A tryptophan on a loop marks the binding site of our target, a YubB ferredoxin-like domain-containing protein. A helical minibinder of 70 residues meets it with side chains from its first and fourth helices. All structures and binding outcomes here are computed, not measured.

Target sequence: MSFLYHYFDQSTGPFCNLSDLAPVDAERILEQIRLQSKGFASKRSLDYLEIRRSLELQAHELFIHKGGKPVRGLPHYMTLGSCPWLLDWYPNGRELQIALAEFDPNTISFTYGDLFPTMRYNDGKTYRGQIYTAGEIWDVIHKFGWPQEWNSNGDQGPERYIEVQIWDDRPLHKYRTDFLAESQHT

Starting binder: MSAGELTIAQIQALMDIFIDAMMYGYEEELEDFFTDEQWEDIMQGETKEERRERMKKYFKEFIREFRESN

Co-folded model of the target and the binder:
């Protein structure tokens, strides 16, 4: 039985994709960060969010092209198999575990590595620029191995995990509800 | 959007931007998050992973302070 894992911060809650914000709201949020933040001197613009949305739209199109049936146009993210290294990036990190079998395979896609480096790097690796279906990912793992195993300390490249793009919110609703209920009692 | 919702979204944005930059090679943009003293300490790390660990420590301190200020 295979499991998917979602890593998030307690303060934000699970399954929050920044790309779901309307551009006006995203611009306002970044502007307020610039006005309120000491040390955030990069003046980080909507360029990051525009790049992110562009990569997500590419992933969506590639998935459809392979016969995927995404329900939403932007994904939520999980890992195939656990990655405690990712959890540690969050100040108050949390982990959700969901069985792979809870998802309709036509609504989830996979990248070998995080979506960002997978779609942006051009270093000749065959898995760059590729979105995999549930039917394809196991052969990819057989060929290239588990990044969580061969790159456990990050020294061998950007591939730290196999990422899963979740294109359907419906299986996620109970986990959001459970988190909200837990937060109200703690 | 309420003040609390705005603060949460800002923290989300900071985490997404910072984590992506540290994981995927935007290190020159990360210097701006750190004081000169912090950055000097970060760059004493001998490996890329050691430097990332030091950045991670300072980043978590920054997020905690940001949350407490808002």
């Amino acid at each position: 039985m295979s499991f998917l894992y979602h890593y998030f911060d307690q303060s934000t809650g699970p399954f929050c994709n920044l790309s779901d914000l309307a551009p006006v709201d995203a611009e306002r949020i970044l502007e307020q960060i610039r006005l309120q933040s000491k040390g955030f001197a990069s003046k980080r613009s909507l360029d990051y969010l525009e790049i992110r949305r562009s990569l997500e739209l590419q992933a969506h199109e590639l998935f459809i092209h392979k016969g995927g049936k995404p329900v939403r146009g932007l994904p939520h993210y999980m890992t195939l198999g656990s990655c405690p290294w990712l959890l540690d990036w969050y100040p108050n990190g949390r982990e959700l575990q969901i069985a792979l079998a809870e998802f309709d395979p036509n609504t989830i896609s996979f990248t070998y590595g995080d979506l960002f480096p997978t779609m942006r790097y051009n270093d000749g690796k065959t898995y760059r620029g590729q979105i995999y279906t549930a039917g394809e990912i196991w052969d990819v793992i057989h060929k290239f191995g588990w990044p969580q195993e061969w790159n456990s300390n990050g020294d061998q490249g950007p591939e730290r995990y196999i990422e899963v793009q979740i294109w359907d919110d419906r299986p996620l609703h109970k986990y959001r509800t459970d988190f909200l209920a837990e937060s109200q009692h703690t | 959007m309420s003040a609390g919702e705005l603060t949460i979204a800002q923290i989300q944005a900071l985490m997404d931007i910072f984590i992506d930059a540290m994981m995927y090679g935007y290190e020159e943009e990360l210097e701006d998050f750190f004081t000169d003293e912090q950055w000097e300490d970060i760059m004493q790390g001998e490996t890329k992973e050691e430097r990332r660990e030091r950045m991670k420590k300072y980043f978590k301190e920054f997020i905690r302070e940001f949350r407490e200020s808002n």

The binder's first helix runs past target Ile29, Ile33 and Tyr48 and reaches that tryptophan, Trp89. Its second helix lies beside target Phe40, and its fourth follows the target from Asp88 to Pro91. Each mutant is made from the best design so far and compared with it, and only a predicted improvement is carried forward.

## Phe66→His

Problem: Binder Phe66, in the fourth helix, grazes target Gln36. Is the Phe66→His mutant predicted to bind better than the starting design, worse, or the same?

Solution: About the same. His66 makes no lasting contact with the target, which suggests that the original light touch contributes little.

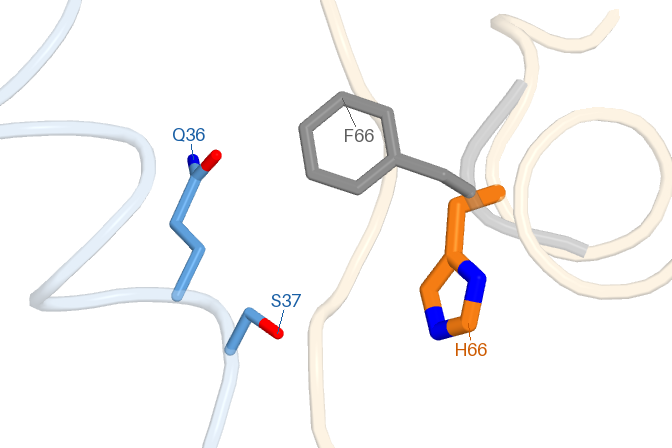
Phe66→His near target Gln36 and Ser37, with the old side chain gray, the new one orange and target residues blue. Dashes in these pictures mark polar contacts in a single prediction; only those that persist from model to model count as bonds in the text.

## Phe59→Arg

Problem: Binder Phe59, in the fourth helix, just reaches target Trp89. Which better describes the prediction for Phe59→Arg: a stronger binder or a weaker one?

Solution: A weaker one. The complex cannot be modelled reliably, so the new contacts are unknown. A flexible, charged side chain may be a poor replacement for an aromatic ring here.

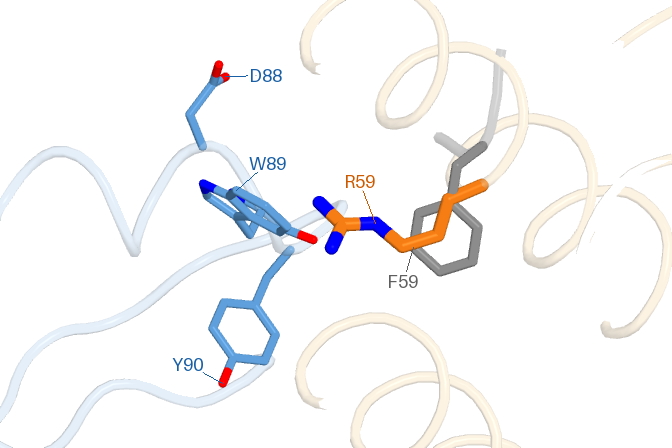
Phe59→Arg beside target Asp88, Trp89 and Tyr90.

## Asp32→Phe

Problem: Binder Asp32, in the second helix, rests against target Ser42. Would you keep Asp32→Phe or drop it?

Solution: Either way; predicted binding hardly shifts, so Asp32 stays. The ring only skims target Gly39 and Ala41, apparently finding no pocket to fill.

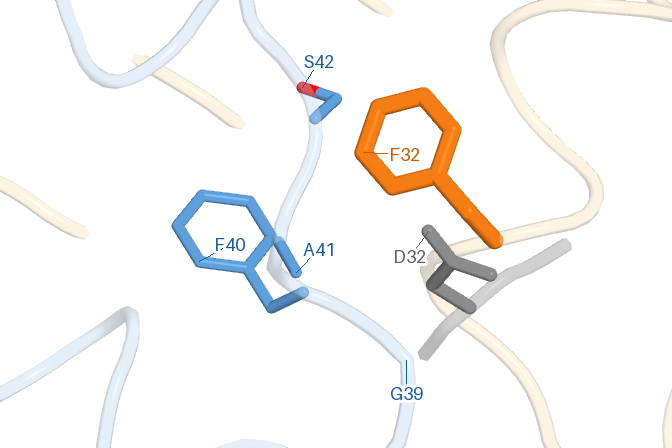
Asp32→Phe with target Gly39, Phe40, Ala41 and Ser42.

## Asp32→Asn

Problem: Asp32→Asn removes the charge from the same binder residue next to target Ser42. Is a colleague right to expect poorer binding?

Solution: No, predicted binding is comparable. Asn32 brushes target Phe40 and Ala41. With acidic, aromatic and neutral polar residues faring alike, this position seems to matter little.

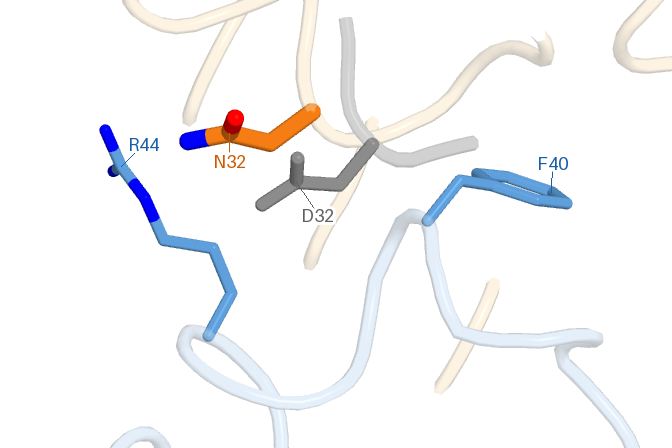
Asp32→Asn near target Phe40 and Arg44, with the old binder laid onto the new pose.

## Gln10→Ala

Problem: Binder Gln10, in the first helix, lies against target Ile29 and Ile33. Is predicted binding better, worse, or the same with Gln10→Ala?

Solution: Better, and the substitution is carried forward. Ala10 still meets target Ile33, while binder Leu6 gains contact with target Arg28, and binder Phe66 with target Gln32. A small, nonpolar, helix-favoring residue probably suits this greasy surface better than a long amide.

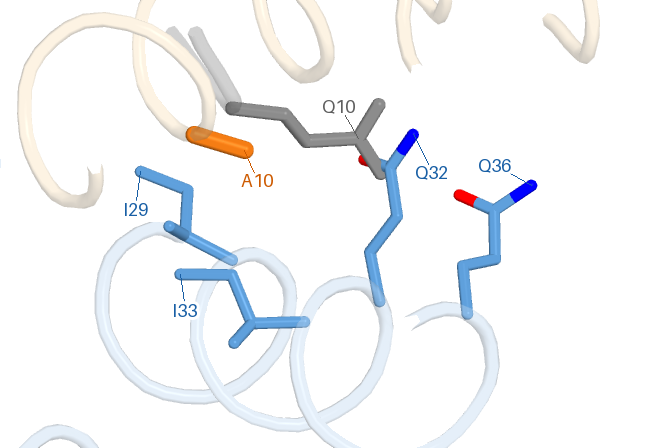
Gln10→Ala with target Ile29, Gln32, Ile33 and Gln36.

## Met1→Gln

Problem: Binder Met1, in the opening loop, touches target Asp25. Should we expect Met1→Gln to give a stronger binder than the best design so far, or a weaker one?

Solution: A weaker one is predicted. Gln1 also touches target Asp25, so the local contacts do not explain the result. Farther away, binder Met23 loses target Trp89, though the connection is unclear.

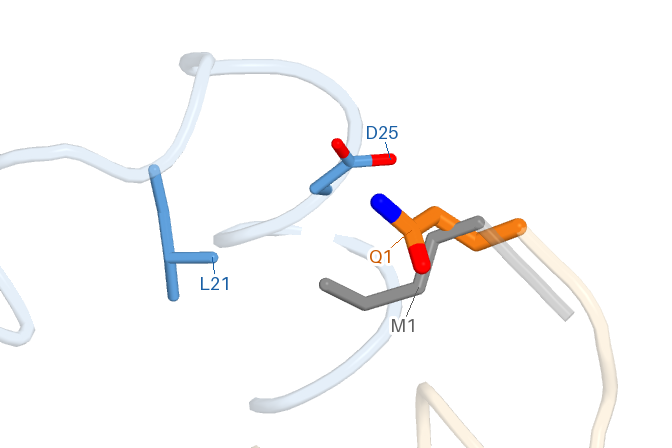
Met1→Gln beside target Leu21 and Asp25.

## Ile17→Gly

Problem: Binder Ile17, in the first helix, nestles among target Arg44, Ser45 and Tyr48. Would you keep Ile17→Gly or drop it?

Solution: Drop it; predicted binding suffers. Gly17 retains only a faint contact with target Tyr48. Removing the side chain likely leaves a gap, and glycine may also loosen the helix.

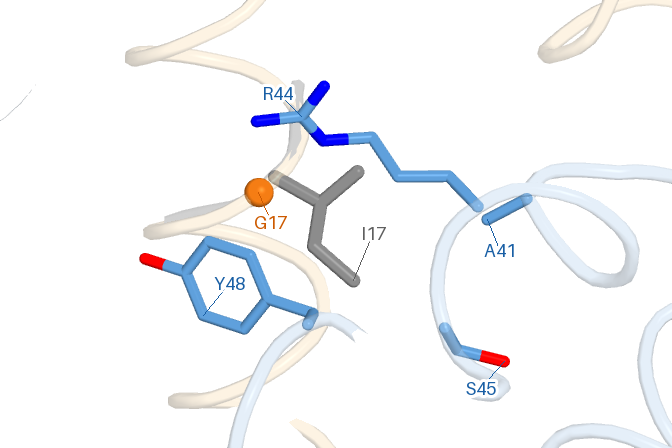
Ile17→Gly with target Ala41, Arg44, Ser45 and Tyr48.

## Lys60→Asp

Problem: Binder Lys60, in the fourth helix, forms a salt bridge with target Asp88, hydrogen-bonds to its backbone and leans on target Pro91. A colleague thinks Lys60→Asp will bind more poorly. Do you agree?

Solution: Your colleague has the prediction on their side: binding is far worse. Asp60 holds no steady contact, and binder Lys56 also loses its salt bridge to target Asp88. The new carboxylate cannot donate the hydrogen bond and probably repels that acidic residue.

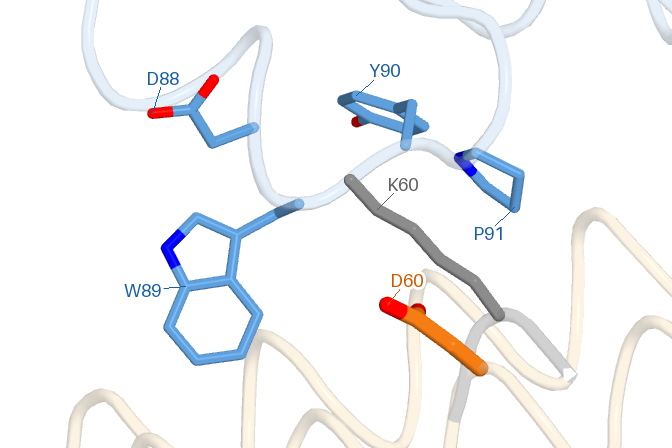
Lys60→Asp beside target Asp88, Trp89, Tyr90 and Pro91.

## Ala13→Leu

Problem: Binder Ala13, in the first helix, scarcely reaches target Leu18, Ile29 and Ile33. Is Ala13→Leu predicted to bind better than the best design so far, worse, or the same?

Solution: Better, so Leu13 joins Ala10 in the binder. It fits against target Leu18, Ile33, Tyr48 and Leu49, likely filling a hydrophobic hollow that alanine leaves mostly empty.

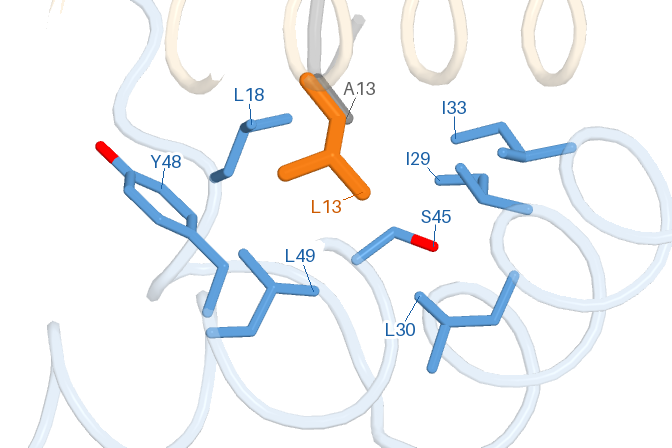
Ala13→Leu among target Leu18, Ile29, Ile33, Tyr48 and Leu49.

## Lys56→Met

Problem: Binder Lys56, in the fourth helix, lies along target Asp88 and Trp89, forming a salt bridge with the aspartate. Does Lys56→Met make a stronger binder or a weaker one?

Solution: Neither; predicted binding is equivalent, and Lys56 stays. Met56 keeps the contact with target Trp89 without the salt bridge, suggesting that this particular charge pair is dispensable.

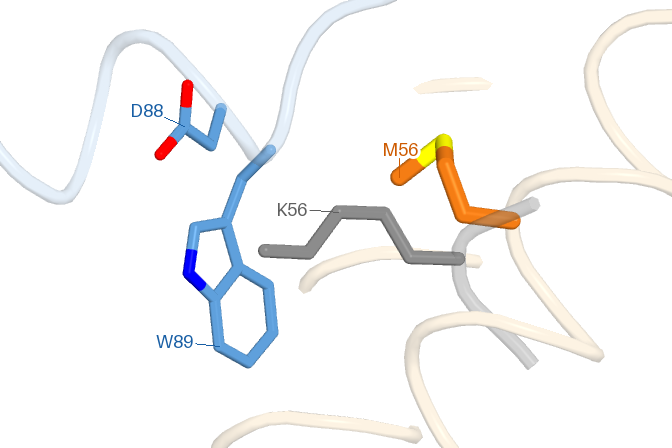
Lys56→Met with target Asp88 and Trp89.

## Phe59→Tyr

Problem: In the best design so far, binder Phe59 sits against target Trp89. Phe59→Tyr adds a hydroxyl to its ring. Would you keep this mutant or drop it?

Solution: Keep it; predicted binding improves. Tyr59 preserves the contact with target Trp89 and adds a hydrogen bond to its backbone. Unlike arginine, tyrosine supplies a donor while retaining the aromatic ring, which may explain their opposite outcomes.

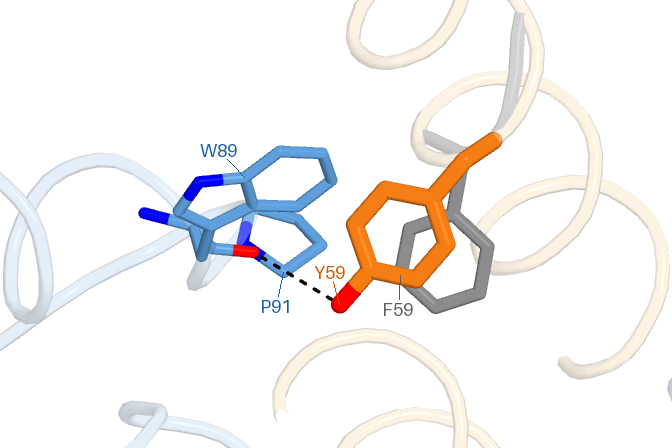
Phe59→Tyr beside target Trp89 and Pro91.

## Leu14→Asp

Problem: Binder Leu14, in the first helix, presses on target Ile33. Is it true, as a colleague thinks, that Leu14→Asp binds more poorly?

Solution: Yes, predicted binding is far worse. No trustworthy arrangement of the complex emerges, so there are no new contacts to inspect. Burying a charge against a nonpolar surface is the likely cost.

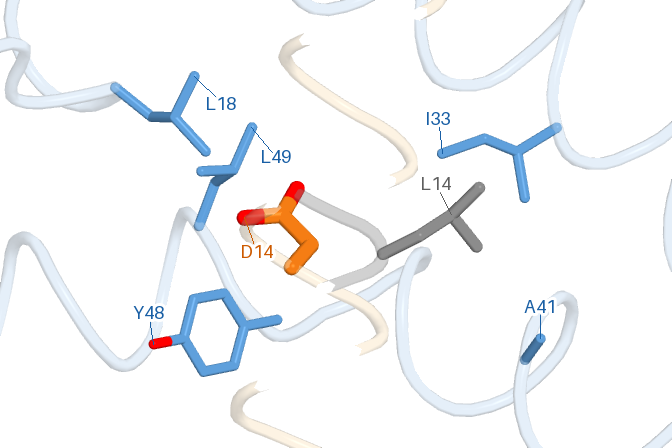
Leu14→Asp laid onto the earlier design's pose, near target Leu18, Ile33, Ala41, Tyr48 and Leu49.

## Arg67→Leu

Problem: Binder Arg67, late in the fourth helix, now only brushes target Ser11. Is predicted binding better, worse, or the same with Arg67→Leu?

Solution: About the same, so Arg67 remains. Leucine touches target Ser11 just as lightly, and the position is probably too peripheral for its charge to count.

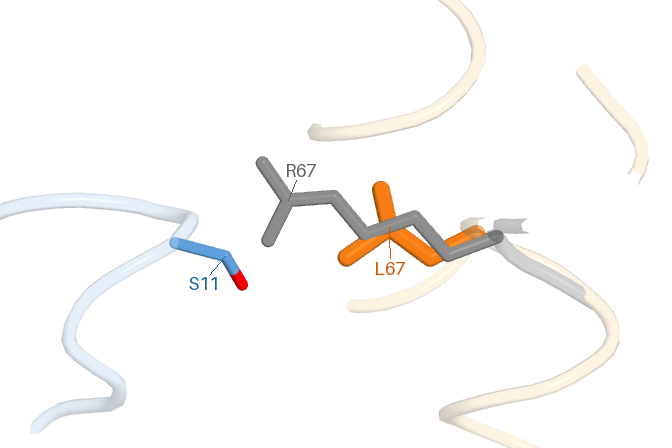
Arg67→Leu near target Ser11.

## Ile8→Leu

Problem: Binder Ile8, in the first helix, contacts target Ser11 and Thr12. Which better describes Ile8→Leu: a stronger binder or a weaker one?

Solution: Neither; it is predicted to bind equivalently, and Ile8 stays. Leu8 keeps target Ser11 but loses Thr12, so the exact fit against this polar loop seems unimportant.

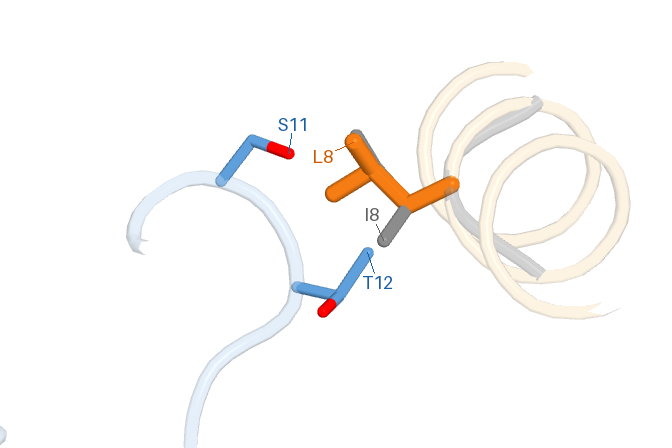
Ile8→Leu with target Ser11 and Thr12.

## Leu13→Phe

Problem: Binder Leu13 is now surrounded by target Leu18, Ile29, Ile33, Ser45, Tyr48 and Leu49. Would you keep Leu13→Phe or drop it?

Solution: Drop it; predicted binding suffers. Phe13 retains those neighbors and adds target Leu30, but binder Ile17 loses target Ala41 and Arg44. The ring may overfill a hollow that alanine underfills and leucine fits, displacing the rest of the helix.

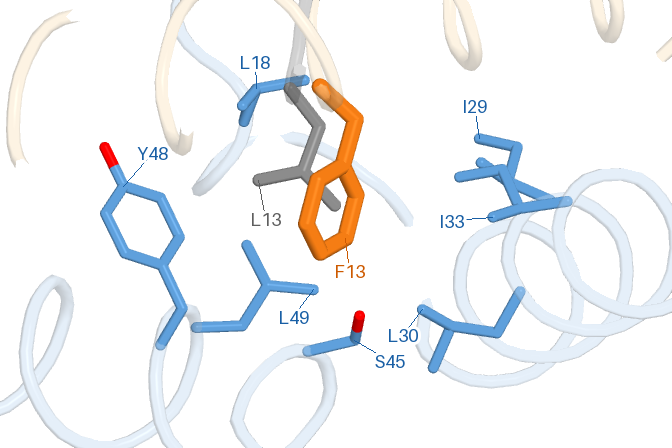
Leu13→Phe among target Leu18, Ile29, Leu30, Ile33, Tyr48 and Leu49.

## Ala21→Ser

Problem: Binder Ala21, in the first helix, rests on target Phe40. A colleague expects Ala21→Ser to bind more poorly than the best design so far. What is your opinion?

Solution: The prediction agrees with your colleague. Ser21 makes only glancing contact with target Phe40 and Arg44. Its hydroxyl probably suits the aromatic surface less well than alanine's methyl group.

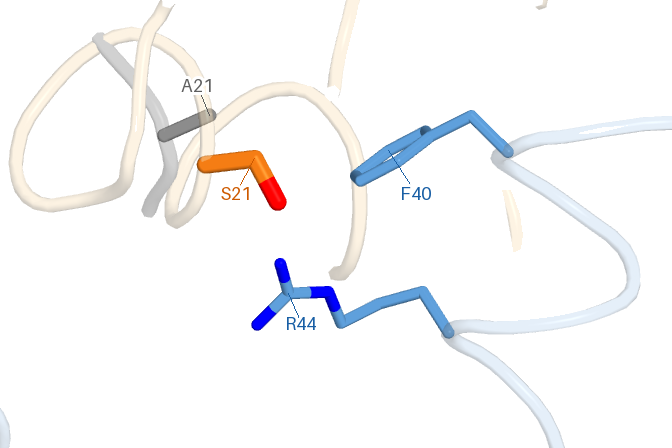
Ala21→Ser beside target Phe40 and Arg44.

## Leu30→Ala

Problem: Binder Leu30 meets target Phe40 from the second helix. Is Leu30→Ala predicted to bind better, worse, or the same?

Solution: Worse. Ala30 has no persistent contact with the target. Binder Phe33 comes to rest on target Phe40, but apparently does not make up for the missing leucine.

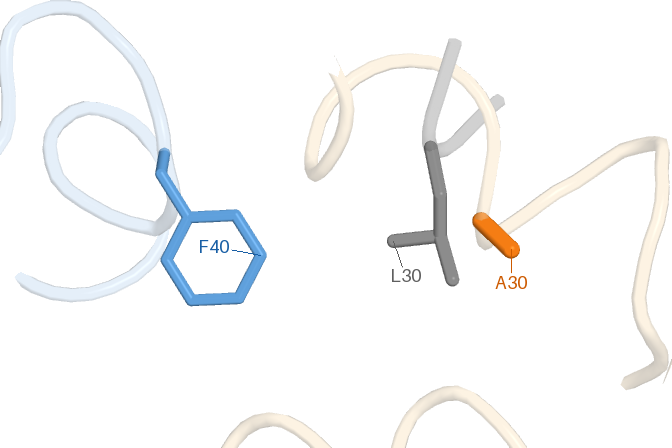
Leu30→Ala near target Phe40.

## What the target wants

The best design overall carries Gln10→Ala, Ala13→Leu and Phe59→Tyr. It is predicted to bind far better than the start, and its interface is modelled with confidence.

Final binder: MSAGELTIAAIQLLMDIFIDAMMYGYEEELEDFFTDEQWEDIMQGETKEERRERMKKYYKEFIREFRESN

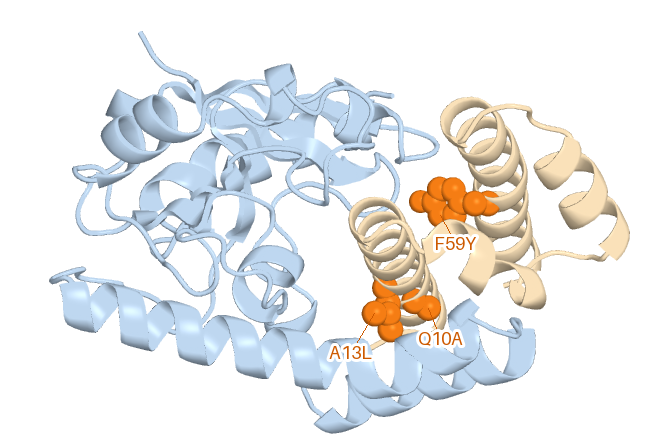
The final complex, with the target pale blue, the binder pale orange and the side chains that differ from the start as orange spheres.

The predictions favor a nonpolar face on the binder's first helix, with each side chain sized to its place. That means a small alanine at position 10 and a leucine at 14 against target Ile33, a leucine at 13 in the hollow by target Leu18 and Leu49, and an isoleucine at 17 beside target Tyr48. Target Phe40 is likewise best served by nonpolar partners, binder Ala21 and Leu30.

Along the fourth helix, the predictions favor packing combined with hydrogen bonds to the target's backbone: binder Tyr59 at target Trp89, and the positive binder Lys60 at target Asp88. Binder positions 8, 32, 56, 66 and 67 tolerate the substitutions tried, while position 1 prefers methionine to glutamine for no clear reason.

Above all, the predictions argue against aspartate at binder position 14 or 60. They also disfavor arginine at 59, phenylalanine at 13, serine at 21, and trimming the side chain at 17 or 30.